We started from a nanobody set against the helices of a bacterial DUF7673 family protein. Its three binding loops, CDR1 to CDR3, shared the contact with part of its framework.

The target's sequence was: MSTSDARLAALRRLWTVANGHSGQCKTIAKFLLGLYNGYRFPFDLTDFRTLDHTLFRGCLQVLEQDYRPELEVHDRLGIPGAQFERLAEDWGIRDHSREGAL

The starting nanobody's was: QVQLAESGGGLVQPGGSLRLSCSASGGSLPIELMGWYRQAPGKQRELVASILFDDSGITNYADSVKGRFTISRDNVEKRVYLEMNNLKPEDTAVYYCNADIEEAEYWGQGTQVTVSS

Predicted starting complex, target first:
């Protein structure tokens, strides 16, 4: 199994987790939104401390691939960016680029 | 060698329903994730729905199918299902089963779904 195949599988799992309903699911959603747009959705690194080891390892695999990306994270998943926007709305994750978005 | 086999596609009128099934065979390793993708002519393959095969069973849906499609699984039989209700012409595509097993990805051959009056 190649390293690139392993990293894509982790990204798919994390996306599925991000659409769940638990506290860890929200943390994964925040992580993926940070990769999608770090200026709008900054990610607090200490939130990694709330993850089970398997999920944390998955995040590390995704970070390694995202070091020098050729495609945006949503393009790698085969989904429209609008679904990342929906993810932020569904979780109430703040877009830090917008004054008065509250 | 892992193989994925889809079934349940066909021709249906708008508003109709179909149920897709996919089975994984030829491997002994635990499945991590299964899902459905679709590809219409001239378009990129897009995610339709996915489901984790761990204890959580978390599901995910494309916005375009949410509320109309339901993904479910059978961990023992290594199967995934897609219940498709209130089908629309824009759902017409080849539907592909996808599985992540030991961080390797596998695809089925696809099953045609056609929604046409």
């Amino acid at each position: 199994m190649s390293t690139s195949d392993a990293r894509l599988a982790a990204l798919r799992r994390l996306w599925t987790v991000a659409n769940g309903h638990s506290g860890q699911c929200k943390t994964i959603a925040k992580f993926l939104l940070g990769l999608y747009n770090g200026y709008r959705f900054p990610f607090d690194l200490t939130d990694f401390r709330t993850l089970d080891h398997t999920l944390f390892r998955g995040c590390l695999q995704v970070l390694e691939q995202d070091y020098r990306p050729e495609l945006e994270v949503h393009d790698r998943l085969g989904i429209p960016g609008a679904q990342f926007e929906r993810l932020a709305e569904d979780w109430g994750i703040r877009d830090h680029s917008r004054e008065g978005a509250l | 060698q892992v193989q994925l086999a889809e079934s349940g596609g066909g021709l249906v009128q708008p508003g109709g329903s179909l149920r897709l099934s996919c089975s994984a065979s030829g491997g002994s390793l635990p499945i991590e994730l299964m899902g459905w993708y679709r590809q219409a002519p001239g378009k990129q393959r897009e995610l339709v729905a996915s489901i984790l095969f761990d204890d959580s069973g978390i599901t995910n849906y494309a916005d375009s199918v949410k509320g109309r499609f339901t993904i479910s699984r059978d961990n023992v039989e290594k199967r995934v299902y897609l219940e498709m209700n209130n089908l629309k012409p824009e759902d017409t595509a080849v539907y592909y089963c996808n599985a992540d097993i030991e961080e390797a990805e596998y695809w089925g051959q696809g099953t045609q779904v056609t929604v046409s009056s």

Residues were numbered sequentially along each chain, with no antibody scheme. All the structures were computer models, and every effect on binding was predicted from them rather than measured.

The nanobody's CDR1 lay against the target's Arg12, Arg13 and Thr16, and CDR2 met Thr16 and Gly20. CDR3 reached toward the target's N-terminus, with its Asp100 and Glu105 both forming salt bridges to Arg12. The framework covered the target's Trp15, Asn19, Ile79, Gln83 and Arg86. Each variant was built on the incumbent, the best design up to then, and compared with it.

The first variant had asparagine in place of Ser50 and phenylalanine in place of Leu52, both in CDR2. The serine had hydrogen-bonded to the target's Thr16, and the leucine had packed against it. Introducing the pair was predicted to lower binding, so the starting design stayed. No reliable pose emerged. Two larger side chains may have crowded the threonine, though neither was tested alone.

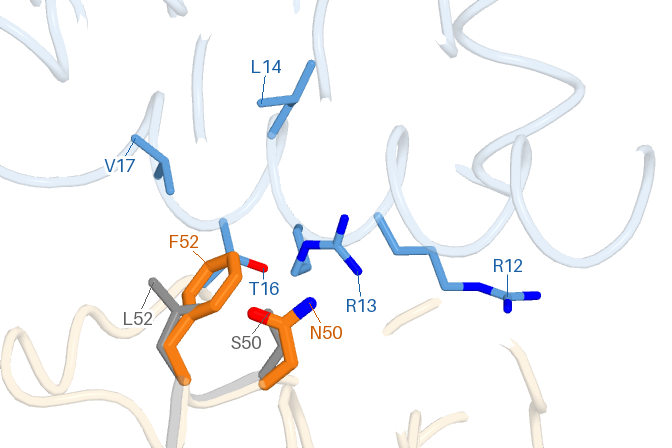
Asn50 and Phe52, laid onto the earlier pose near the target's Arg12 to Val17, with old side chains gray, new ones orange and target residues blue. These views use one predicted model apiece and draw its polar contacts as dashes; the text goes by what most predictions agree on, which may be fewer bonds.

In CDR3 came tyrosine in place of Glu103 and tryptophan in place of Ala104. Both old residues had touched the target's Met1, and the glutamate also met Ala6 and hydrogen-bonded to Gln61. Our model estimated that the mutations diminished binding, and they were dropped. The variant could not be placed with confidence, perhaps because two rings were too much bulk for this edge of the site.

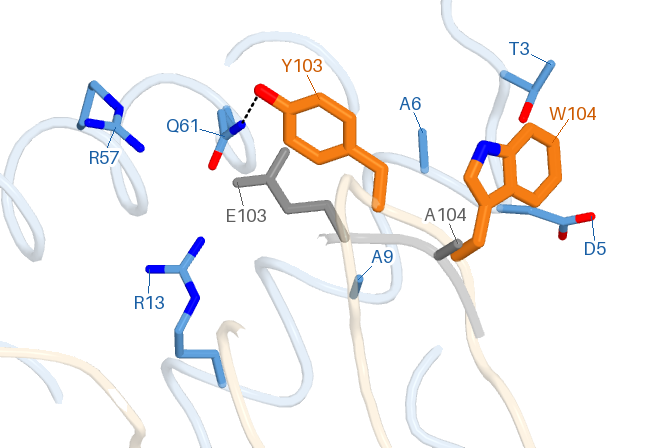
Tyr103 and Trp104, with target residues including Thr3, Ala6 and Gln61.

Next was aspartate in place of Ile101, a CDR3 residue with no consistent target contact. With this mutation, the nanobody was expected to bind better, and it became the incumbent. Asp101 only grazed the target's Ala9, while the nanobody's Tyr37 lost its hydrogen bond to Arg12 and its Glu103 let go of Ala6 and Gln61. Those contacts did not explain the gain.

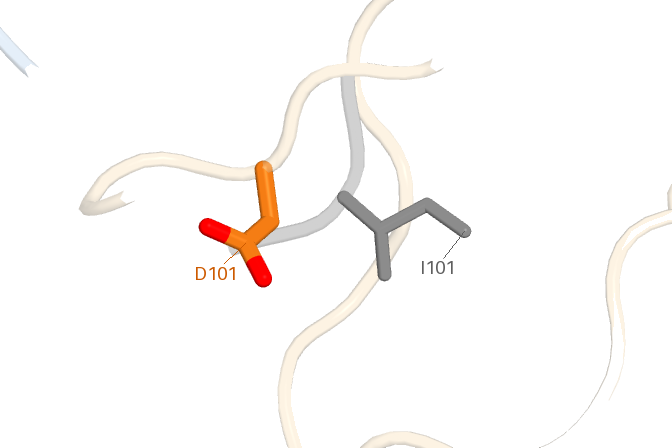
Aspartate in place of Ile101, with no target residue near enough to draw.

Then came methionine in place of Leu33 and leucine in place of Ala104. In the incumbent, Leu33 in CDR1 rested on the target's Arg12 and Thr16, while Ala104 had no steady partner. When both went in, predicted affinity fell, and we kept neither. Met33 added contact with the target's Arg13, and Leu104 brushed Ala6. Elsewhere, the nanobody's Tyr37 and Trp107 engaged Arg12, its Asp100 switched from Arg12 to Arg13, and its framework lost hydrogen bonds to Gly78 and Asn19. That rearrangement may have cost more than it offered.

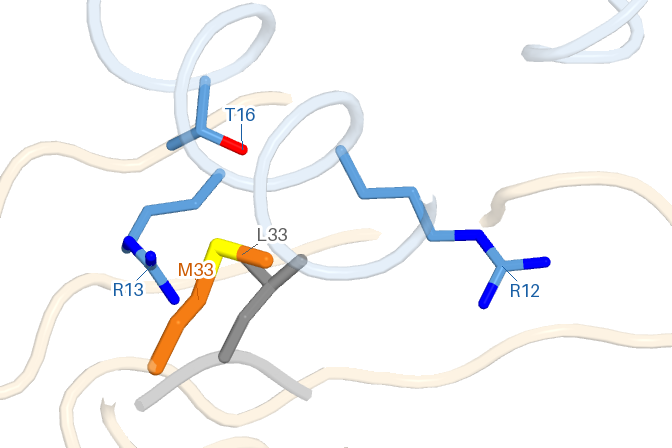
Methionine in place of Leu33, beside the target's Arg12, Arg13 and Thr16.

Another variant had only tyrosine in place of Leu33, again at the contact with the target's Arg12 and Thr16. Introducing it was predicted to lower binding sharply, so leucine stayed. There was no dependable pose to inspect, but a rigid ring probably fitted poorly where a compact, branched side chain had lain against the helix.

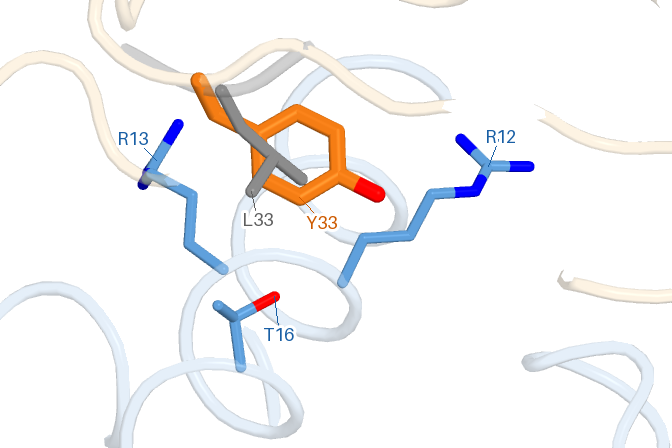
Tyrosine in place of Leu33, with the target's Arg12, Arg13 and Thr16.

We then had serine in place of Leu29, in CDR1, and serine in place of Ala104, in CDR3. Neither old residue had held a steady contact. Our model estimated that the pair boosted binding, and both were carried forward. Ser29 stayed clear of the target, and Ser104 just reached its Ala9. Small polar residues may have suited these peripheral spots, but the contacts gave little explanation and credited neither mutation individually.

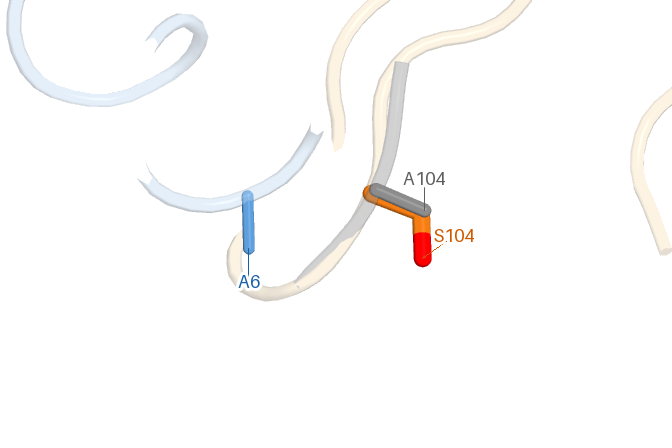
Serine in place of Ala104, near the target's Ala6.

The next variant had phenylalanine in place of Leu33 and asparagine in place of Asp100. The leucine had packed on the target's Arg12 and Thr16, while the aspartate, in CDR3, had lain against Ala9 and paired with Arg12. With these mutations, the nanobody was expected to bind worse, and the incumbent stood. Phe33 traded Thr16 for Arg13, and Asn100 kept Ala9 without the salt bridge. The nanobody's Trp107 gained packing on Arg12 as its Glu105 lost it. Leaving Thr16 may have mattered, but the two effects could not be separated.

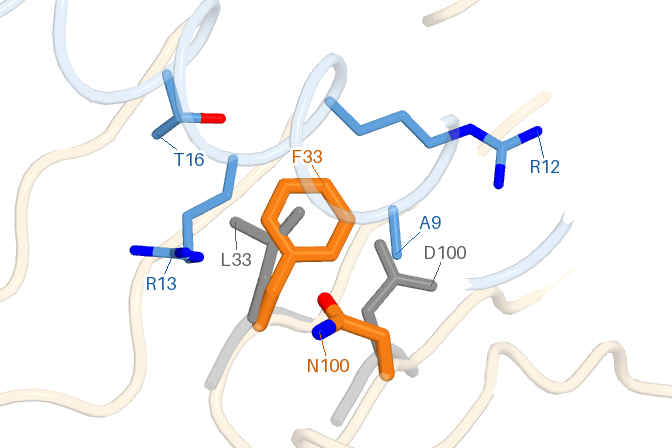
Phe33 and Asn100, with the target's Ala9, Arg12, Arg13 and Thr16.

After that came threonine in place of Ile58 and tyrosine in place of Ser104. The isoleucine, in CDR2, had covered the target's Thr16 and Gly20, and the serine had only skimmed Ala9. When both went in, predicted affinity fell steeply, and they were set aside. No convincing complex formed. Less hydrophobic cover at 58, more bulk at 104, or both could have been responsible.

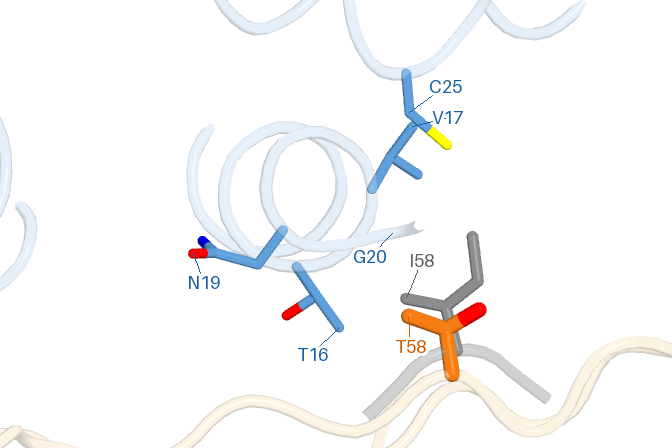
Threonine in place of Ile58, among target residues including Thr16, Asn19 and Gly20.

Also in CDR3, we had tyrosine in place of Glu102, which had formed a salt bridge with the target's Arg57. Introducing it was predicted to weaken binding greatly, so glutamate remained. The pose became uncertain. A neutral ring could not replace that charge pairing, which suggested that the acid helped anchor the loop.

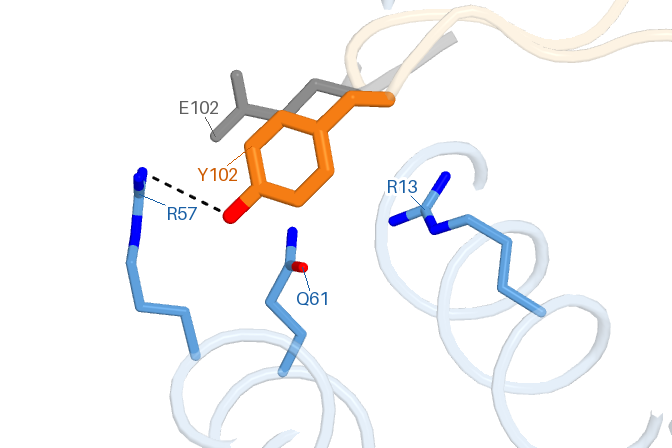
Tyrosine in place of Glu102, near the target's Arg13, Arg57 and Gln61.

Then came glycine in place of Leu33 and glutamate in place of Asp100, the residues that had met the target's Arg12 from beside Thr16 and Ala9, respectively. Our model estimated that the pair severely diminished binding, and we kept neither. It found no trustworthy pose. Glycine removed the packing side chain altogether, while glutamate kept the charge but added length, and either might have spoiled the fit.

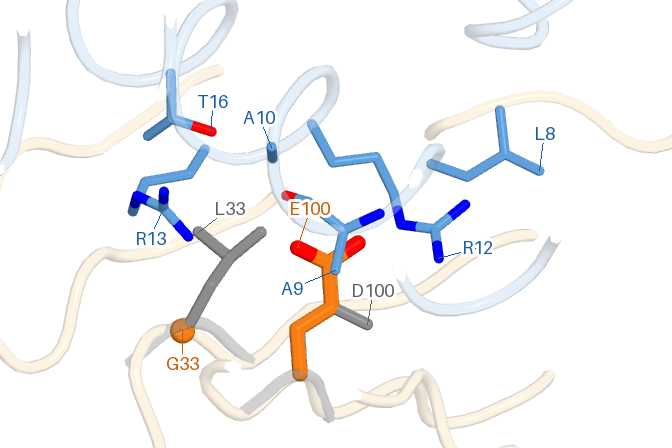
Gly33 and Glu100, laid onto the earlier pose by target residues including Ala9, Arg12 and Thr16.

One variant had tryptophan in place of Asp100 alone, altering the residue that sat on the target's Ala9 and bridged to Arg12. With it, the nanobody was expected to bind far worse, and the incumbent was unchanged. Again the complex could not be modelled reliably. The large indole may have found no room against the helix.

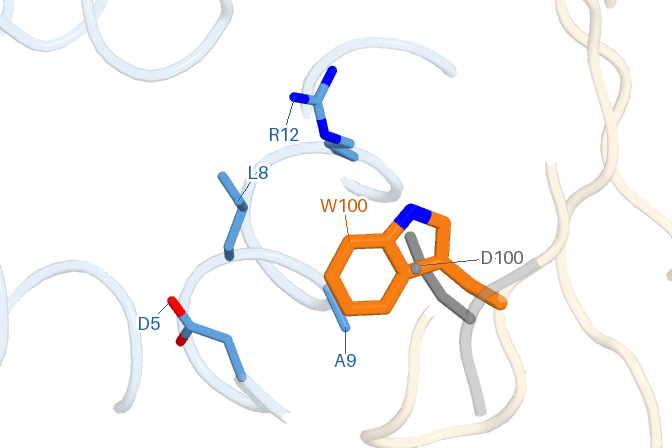
Tryptophan in place of Asp100, with the target's Asp5, Leu8, Ala9 and Arg12.

Another had alanine in place of Asp100, at that same contact with the target's Ala9 and Arg12. When it went in, predicted affinity rose substantially, and this became the incumbent. Ala100 still packed on Ala9. The nanobody's Leu33 regained Arg13, and its Trp107 packed on Arg12, although its Glu105 lost packing there. So the aspartate's salt bridge had been dispensable. A small nonpolar residue probably let the surfaces settle together without burying a charge, consistent with the poorer variants carrying asparagine, glutamate or tryptophan here.

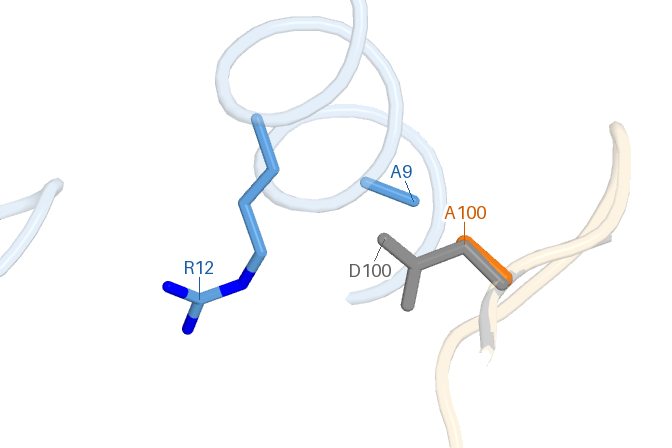
Alanine in place of Asp100, beside the target's Ala9 and Arg12.

On that design came asparagine in place of Leu33 and glycine in place of Asn98. Leu33 now spanned the target's Arg12, Arg13 and Thr16, while Asn98 in CDR3 lightly touched Arg12. Introducing the pair was predicted to lower binding drastically, so both were discarded. No clear pose remained. A polar group at 33 may have weakened the packing, and glycine may have loosened the base of CDR3.

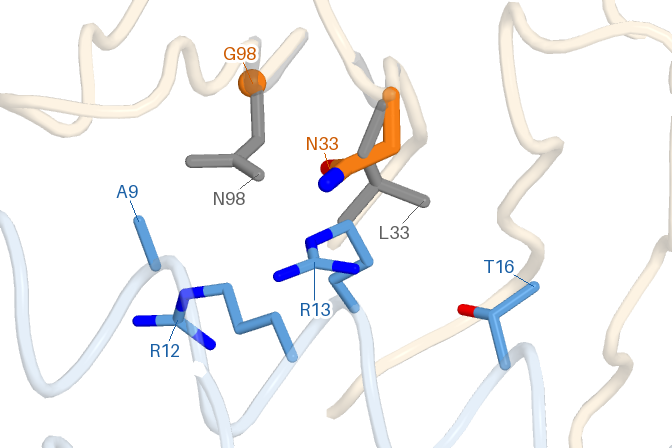
Asn33 and Gly98, laid onto the earlier pose near the target's Ala9, Arg12, Arg13 and Thr16.

Back in CDR1, we had phenylalanine in place of Ser29, which had no regular partner on the target. Our model estimated that this left binding about the same, and serine stayed. The ring made no steady contact either, suggesting that this position lay outside the interface.

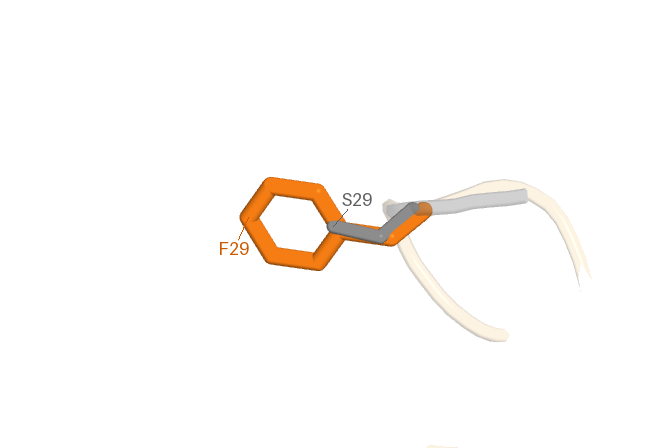
Phenylalanine in place of Ser29, with no target residue within drawing range.

Nearby came valine in place of Glu32, which had packed against the target's Arg13 and formed a salt bridge with it. With valine, the nanobody was expected to bind about equally well, so the incumbent held. Val32 made only glancing contact with Arg13, and the nanobody's Ala100 slipped off Ala9. The salt bridge apparently added little, perhaps because water competed for its charges.

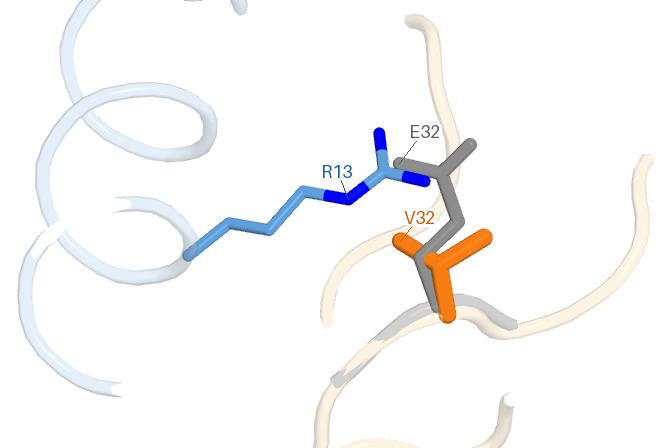
Valine in place of Glu32, beside the target's Arg13.

We also had tyrosine in place of Leu33 with histidine in place of Glu105. The leucine had covered the target's Arg12, Arg13 and Thr16. The CDR3 glutamate had packed on Leu8 and paired with Arg12, though close to the like charge of Asp5. When both went in, predicted affinity dropped heavily, and neither was kept. His105 hydrogen-bonded to Asp5 and Arg12 and still met Leu8, but Tyr33 held only Arg12, and the nanobody's Ala100 lost Ala9. Tyrosine alone had already fared badly, so the histidine's own effect remained unknown.

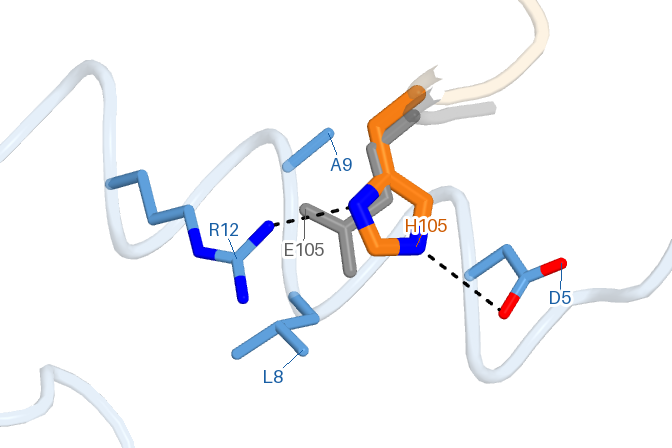
Histidine in place of Glu105, with the target's Asp5, Leu8, Ala9 and Arg12.

The best design overall therefore carried serine in place of Leu29, alanine in place of Asp100, aspartate in place of Ile101 and serine in place of Ala104. It was predicted to bind far better than the starting nanobody, with a confidently modelled interface.

Its sequence was: QVQLAESGGGLVQPGGSLRLSCSASGGSSPIELMGWYRQAPGKQRELVASILFDDSGITNYADSVKGRFTISRDNVEKRVYLEMNNLKPEDTAVYYCNAADEESEYWGQGTQVTVSS

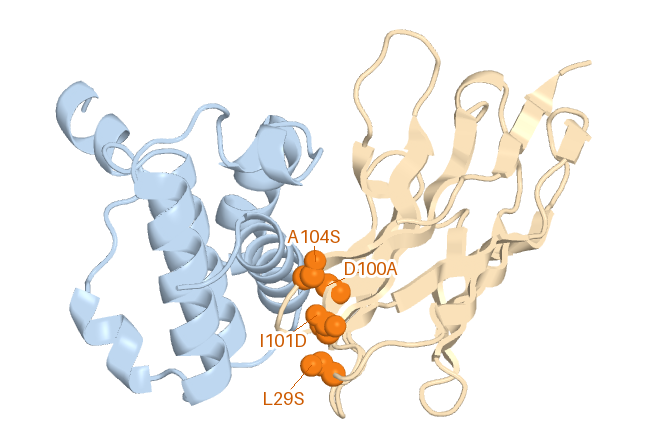
The final complex, with the target pale blue, the nanobody pale orange and side chains that differ from the start as orange spheres.

So what did this target want? The predictions favored close packing along its helix from Ala9 to Thr16: a small nonpolar alanine at nanobody position 100, and a branched leucine at 33 across Arg12, Arg13 and Thr16. They favored an acid at 102, which had paired with the target's Arg57, and aspartate at 101 for less evident reasons. Serine at 104, which ended up hydrogen-bonded to the target's Asp5, was part of a gain, whereas every variant with a bulky residue there fared worse.

The best model also kept the nanobody's Ser50, Leu52 and Ile58 around the target's Thr16, and its Tyr37, Glu105 and Trp107 around Arg12. Its framework residues Leu47, Asn60 and Asp63 held the target's Gly78, Asn19 and Arg86, respectively. None of these was tested alone. Positions 29 and 32 tolerated the single mutations tried. Above all, the predictions argued against aromatic rings at 33, 100 or 102, and against keeping an acid at 100 simply because an arginine lay within reach.